# Reading the interface between a minibinder and Alba

Alba is a small protein that binds DNA and RNA. The site considered here was a largely helical surface, with a hydrophobic centre rich in methionine and charged side chains around the rim.

Target sequence: MAEKETKQTLPRGVILVGKKPVMSYAMVALMQLRELGEITIKARGKAISVAVDVAQILAKRFLSGEVEIKDITIGTQTVGDPPRNVSTIEIKLAMKK

Starting binder, a helical miniprotein of 93 residues: DSEEELFREVLRQYRRRFRILLEVLNKYLPGKRHRQNAYLARVMEKAGRAASASEVIEFIERLEEEEKDPDLREFLDLLRVLFEMIEEEVAEQ

The binder laid helices 1 and 4 across the target's Met23, Met27, Leu30, Met31 and Phe62, and formed salt bridges to its Glu35, Arg61 and Glu66. Nothing was tested at the bench: all structures and effects on binding were computed predictions.

Each design was built from, and compared with, the best one up to that point, called the reference.

## E88A

Binder Glu88, in helix 4, only grazed the target's Lys20. With alanine in its place, the target was predicted to be held more weakly, and the edit was dropped. No reliable bound arrangement emerged. Losing a negative charge near a lysine may have mattered, but so faint a contact was a thin explanation.

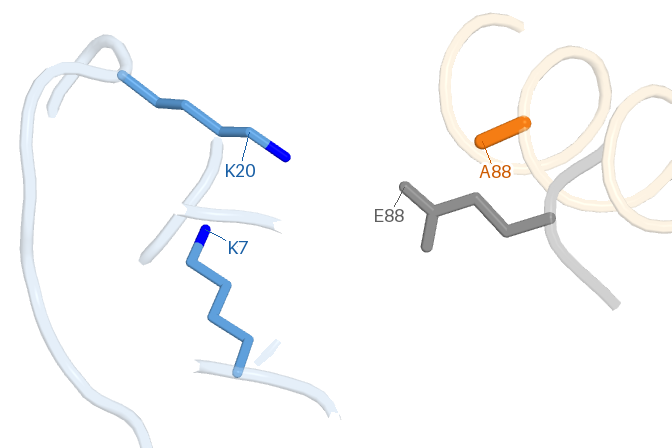
The E88A edit, with the old side chain in gray, the new one in orange, and target Lys7 and Lys20 in blue. These views use one predicted model apiece and draw its polar contacts as dashes; the text follows the consensus of the predictions, so the two can differ.

## E61R

This edit reversed the charge of binder Glu61, a helix 3 residue with no lasting target contact. Predicted affinity improved, and the design became the reference. The arginine did not engage the target either, so contacts could not explain the gain. An effect on the binder's own electrostatics or fold was one possibility.

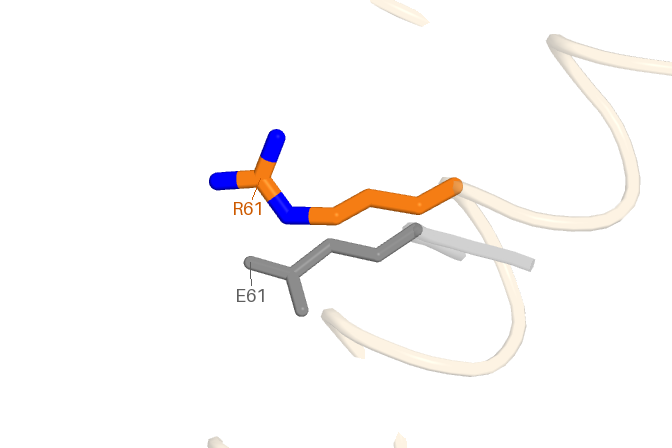
The E61R edit, with no target residue near enough to draw.

## L78F

Binder Leu78, in helix 4, rested against the target's Met23, Met27 and Phe62, and was changed to phenylalanine. In short, predicted binding was far worse, and leucine stayed. The variant could not be placed on the target with confidence. A large, rigid ring probably did not fit the space that leucine had filled.

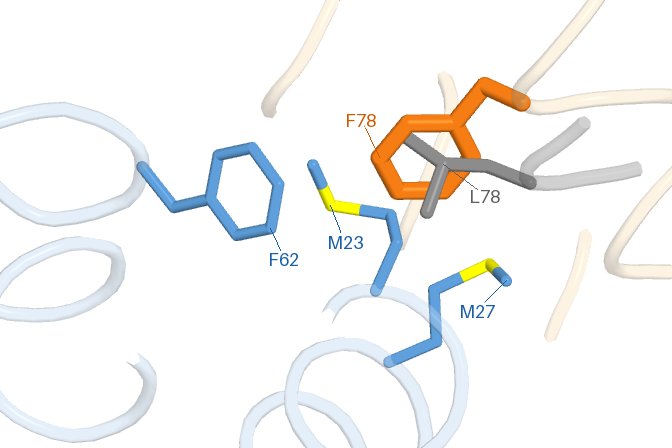
The L78F edit beside target Met23, Met27 and Phe62.

## M85R

Farther along helix 4, binder Met85 leaned on the target's Val28. Once arginine was introduced, the design became a much weaker binder in the predictions and was set aside. It had no dependable docked structure. Both side chains are long and flexible, but arginine likely brought a charge against a nonpolar surface that could not compensate for it.

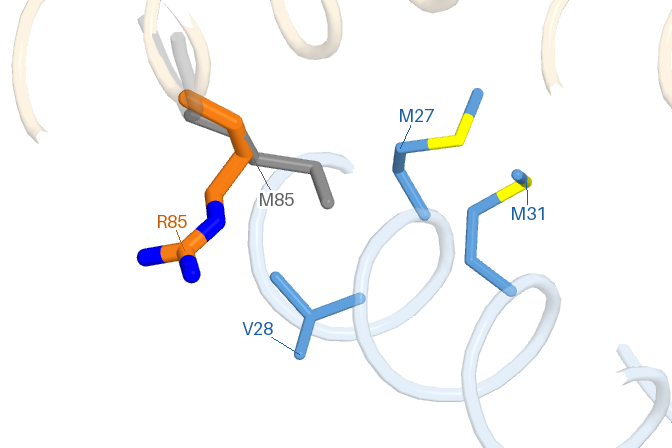
The M85R edit near target Met27, Val28 and Met31.

## L78I

Binder Leu78, in contact with target Met23, Met27 and Phe62, was next exchanged for its isomer, isoleucine. With this edit, the target was expected to be held far more weakly, so the reference stood. Again the binding geometry was uncertain. Isoleucine matches leucine in size and greasiness but branches next to the backbone, which suggested that exact shape mattered here.

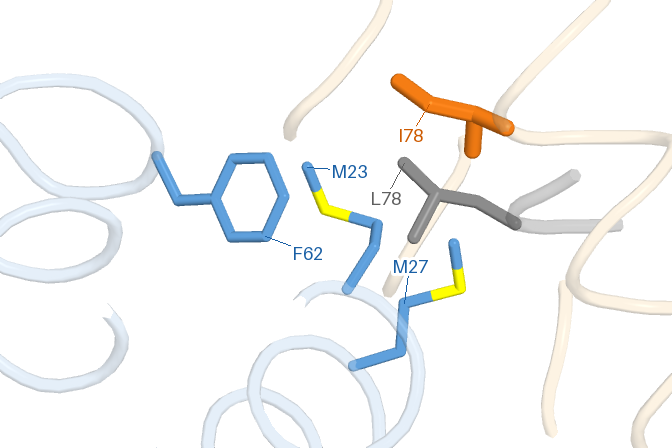
The L78I edit with target Met23, Met27 and Phe62.

## D77E

Binder Asp77, in helix 4, just reached the target's Met23. Glutamate kept its charge and added one methylene group. Computed affinity improved greatly, and E61R+D77E became the reference.

Glu77 now packed against target Met23, and across the interface binder Val24 gained contact with target Leu63. The extra carbon plausibly supplied nonpolar surface while leaving the carboxylate in water. Glutamate also suits helices better than aspartate, which may have helped.

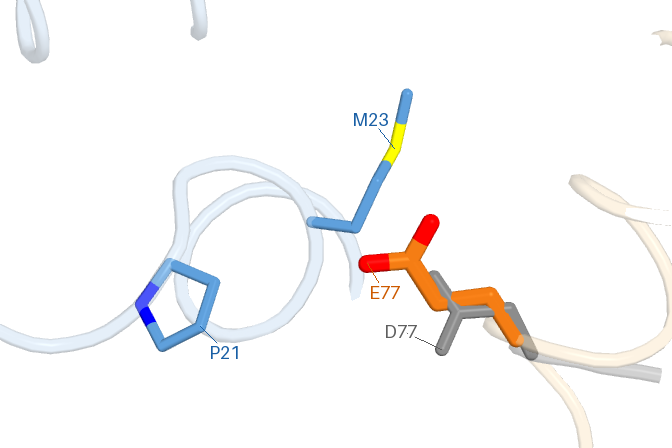
The D77E edit next to target Pro21 and Met23.

## A91V

Binder Ala91, near the end of helix 4 and without a stable partner on the target, was enlarged to valine. In a word, the predicted effect was neutral, and alanine was retained. Valine found no partner either, so its added surface presumably went unused.

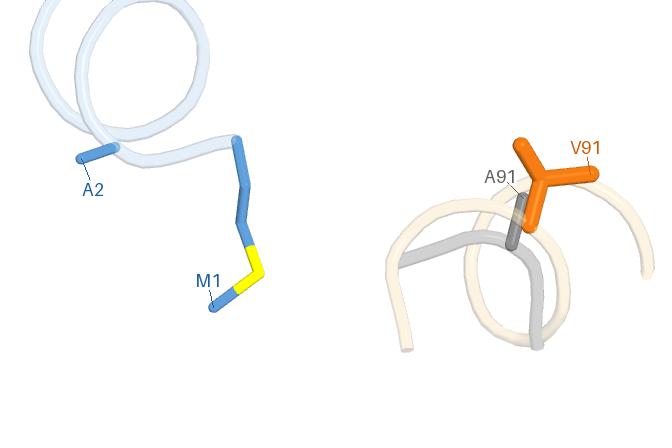
The A91V edit with target Met1 and Ala2.

## Y28F

Binder Tyr28, in helix 1, lay against the target's Arg61 and Phe62 and hydrogen-bonded to that arginine. Once phenylalanine removed the hydroxyl, the design was modelled as a weaker binder, and it was not kept.

The ring still met both target residues, but the hydrogen bond was gone. Binder Val24, Leu25 and Glu74 also lost their packing against target Leu63, Phe62 and Met23, respectively, although binder Met85 picked up target Met27. The hydroxyl seemed to help position the surrounding interface.

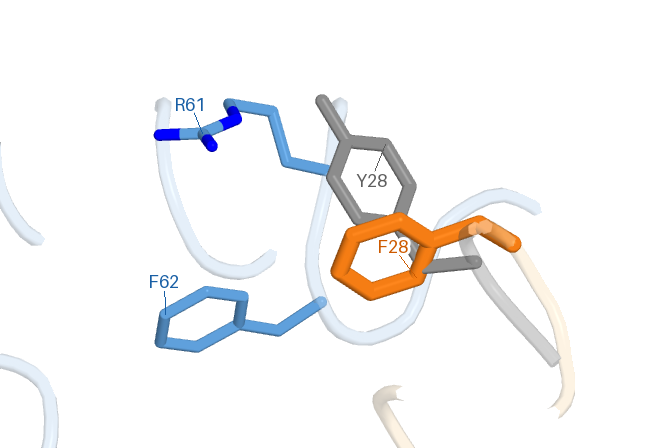
The Y28F edit beside target Arg61 and Phe62.

## E74Y

Binder Glu74, in helix 4, formed a salt bridge with target Arg61 and pressed against target Met23. With tyrosine there, the predicted hold on the target was far weaker, and glutamate stayed. No trustworthy complex was obtained. Tyrosine can cover nonpolar surface, but it offers arginine no negative charge, and that was the likely cost.

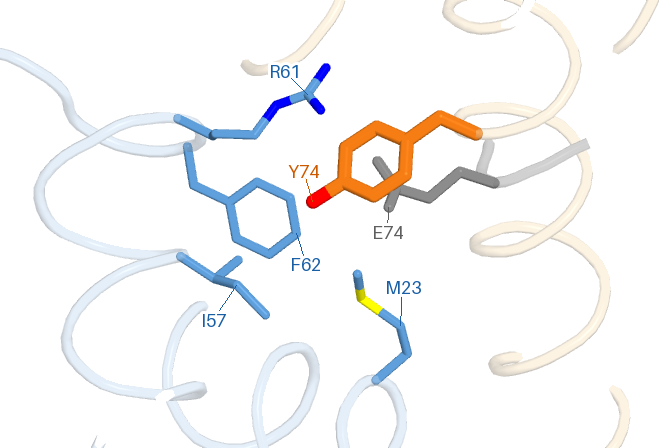
The E74Y edit among target Met23, Ile57, Arg61 and Phe62.

## E92N

Binder Glu92, at the tip of helix 4, had no consistent target contact before it was changed to asparagine. Predicted affinity was reduced, and the edit was discarded. Asn92 brushed the target's Glu5, while binder Val24 lost target Leu63 and binder Tyr28 lost target Phe62. Those losses lay far from the edit, and the local contacts did not explain them.

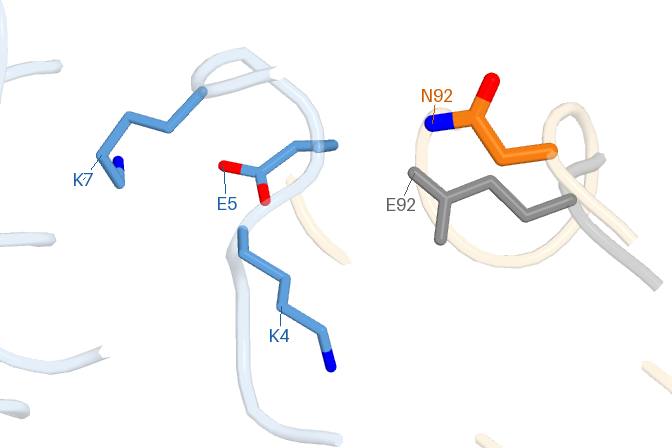
The E92N edit near target Lys4, Glu5 and Lys7.

## E74G

Glycine stripped binder Glu74 of the side chain that paired with target Arg61 and touched target Met23. Put briefly, the prediction was far worse, and the reference was unchanged. The bound position became uncertain. Glycine may have loosened the helix, but the similar result with tyrosine pointed to the missing salt bridge as a shared cause.

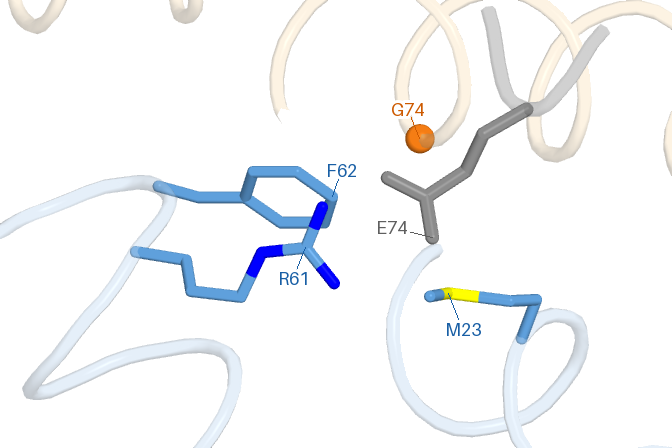
The E74G edit with target Met23, Arg61 and Phe62.

## L82V

Binder Leu82, in helix 4, sat against the target's Met27. Once it was shortened to valine, the design was expected to bind much more weakly, so leucine remained. Val82 scarcely reached that methionine, and binder Val24 and Leu25 came away from target Leu63 and Phe62. The shorter side chain probably left a gap that disturbed the seating of both helices.

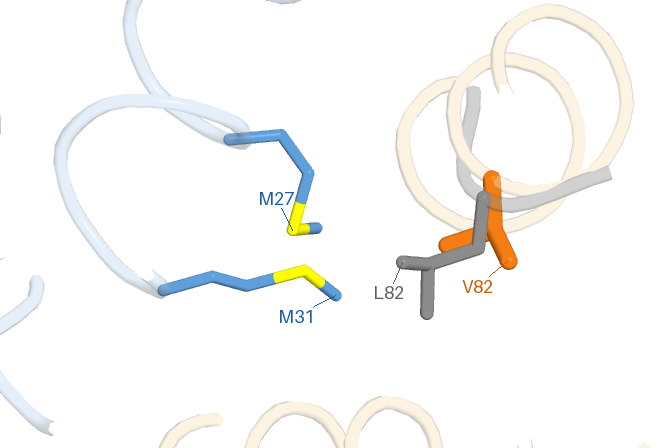
The L82V edit beside target Met27 and Met31.

## A91G

Binder Ala91, which made no persistent target contact, was trimmed to glycine. The target was predicted to be held about as tightly as before, and the edit was not carried forward. Glycine likewise formed no lasting contact. Together with the valine result, this suggested that the position contributed little to binding.

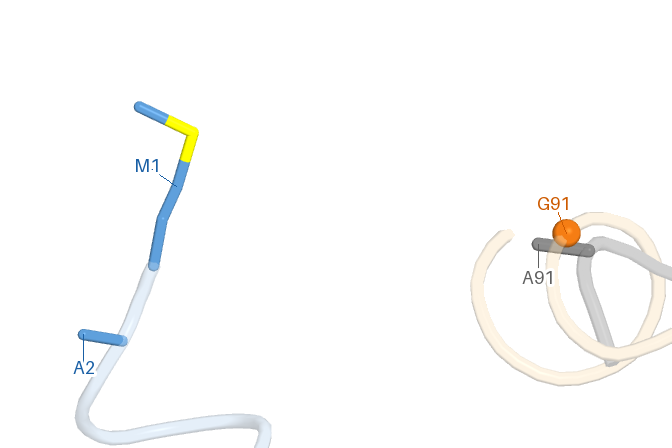
The A91G edit with target Met1 and Ala2.

## L25F

Binder Leu25, in helix 1, touched the target's Phe62 and was replaced by phenylalanine. Modelled affinity improved, making E61R+D77E+L25F the reference.

Phe25 kept the same partner. Binder Lys27 gained packing against target Glu66, as did binder Glu74 against target Phe62, while the salt bridge from binder Arg17 to target Glu35 disappeared. Ring-to-ring contact and closer packing nearby apparently outweighed that loss.

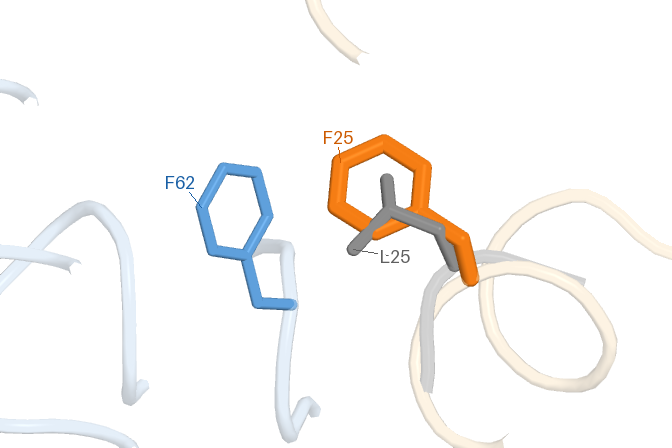
The L25F edit next to target Phe62.

## L78R

Arginine replaced binder Leu78 amid the target's Met23, Met27 and Phe62. The computed verdict, in brief, was far worse, and leucine was kept. No convincing binding mode was found. Burying a charge among these residues was probably costly, and like phenylalanine and isoleucine, arginine could not reproduce leucine's shape.

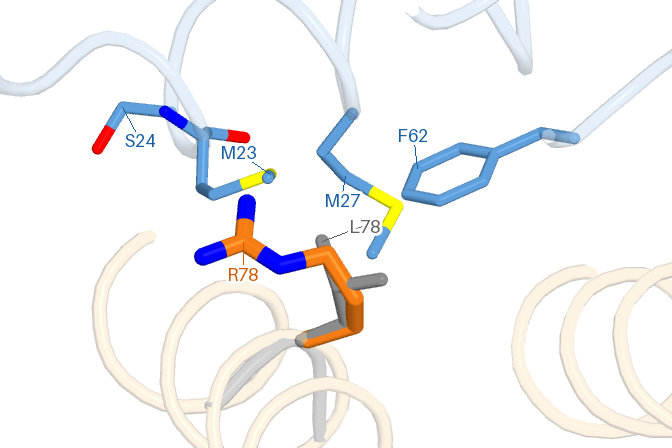
The L78R variant laid onto the reference's pose, with target Met23, Ser24, Met27 and Phe62.

## E88V

In this reference, binder Glu88 formed a salt bridge with target Lys20. Once valine was introduced, predicted binding was neither clearly tighter nor weaker, and glutamate stayed.

Val88 had no stable target contact, so the bridge appeared dispensable, as exposed ion pairs often are. Charge loss alone was therefore a poor account of the earlier alanine result, though that edit had been made in a different background.

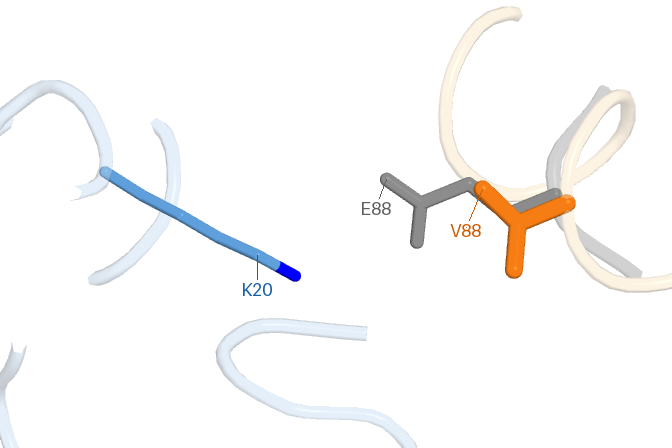
The E88V edit near target Lys20.

## V81M

Binder Val81, in helix 4, nestled among the target's Met23, Ser24 and Met27. With methionine substituted, the target was expected to be held more weakly, and the edit was dropped.

Met81 retained only target Met23. Binder Glu74 and Glu77 lost their packing against that residue, and binder Met85 lost target Val28. The longer side chain may have propped helix 4 away from a surface that compact valine fitted closely.

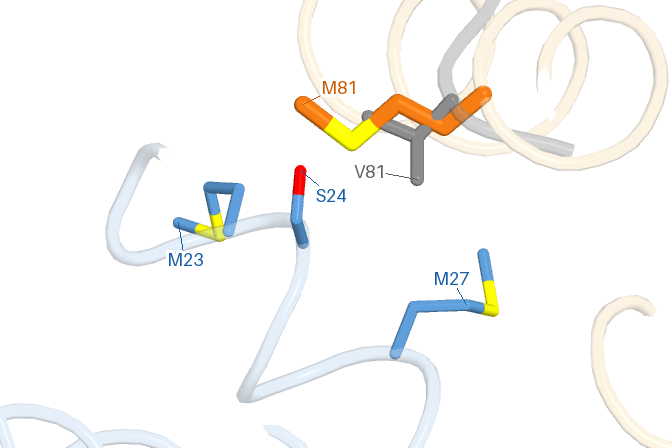
The V81M edit beside target Met23, Ser24 and Met27.

## E92R

Binder Glu92, by now in glancing contact with target Lys7, was switched to arginine. Predicted affinity was essentially unchanged, and the reference stood. Arg92 made no sustained target contact. Since charge reversal was tolerated, the earlier setback with asparagine was unlikely to reflect a simple need for an acid here.

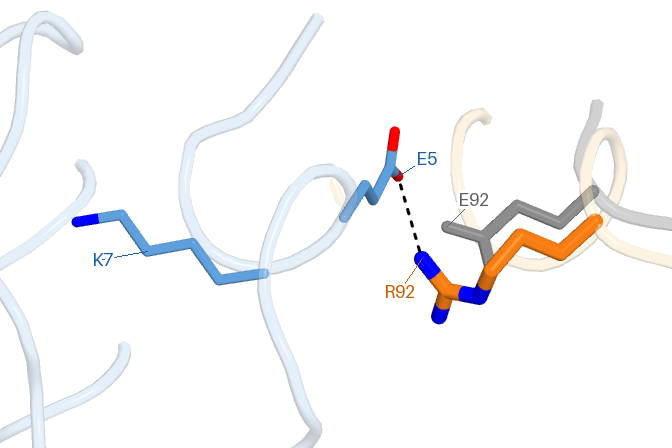
The E92R edit near target Glu5 and Lys7.

## E61R+D77E+L25F

The best design overall carried E61R+D77E+L25F. It was predicted to bind far better than the start, and its interface was modelled with confidence.

Its sequence: DSEEELFREVLRQYRRRFRILLEVFNKYLPGKRHRQNAYLARVMEKAGRAASASEVIEFIRRLEEEEKDPDLREFLELLRVLFEMIEEEVAEQ

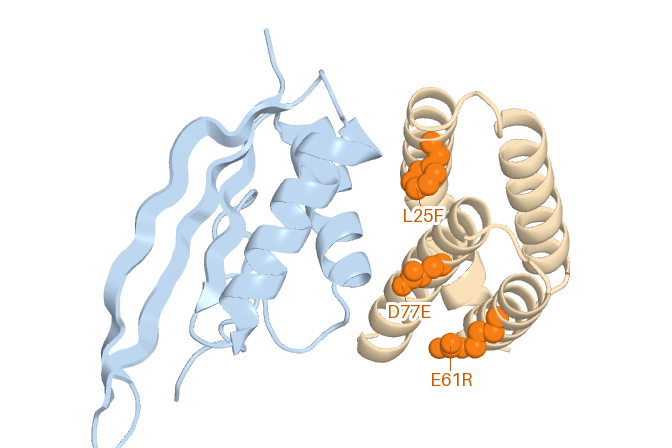
The whole final complex, with the target in pale blue, the binder in pale orange, and the side chains changed by E61R+D77E+L25F as orange spheres.

## What Alba wanted from a binder

The predictions favored closely fitted nonpolar side chains on binder helix 4, covering the target's Met23, Met27 and Val28: leucine at 78 and 82, compact valine at 81, and methionine at 85. On helix 1, they preferred phenylalanine to leucine at 25, against target Phe62. Binder Ile20, Leu21 and Val24 extended this hydrophobic face but were never varied.

Around that core, they favored side chains combining packing with polar character. Binder Glu74 and Tyr28 engaged target Arg61 through a salt bridge and a hydrogen bond, and glutamate at 77 reached target Met23 better than aspartate. Arginine at binder position 61 helped for reasons the contacts did not reveal. Binder positions 88, 91 and 92 tolerated some edits but yielded no gain.

The edits to avoid, by these predictions, were those that put charge into the hydrophobic patch, removed the polar groups facing target Arg61, or changed the length or branching of the fitted residues on helix 4. Hydrophobicity alone was a poor guide: the same leucine-to-phenylalanine edit was favored at binder position 25 and strongly disfavored at 78.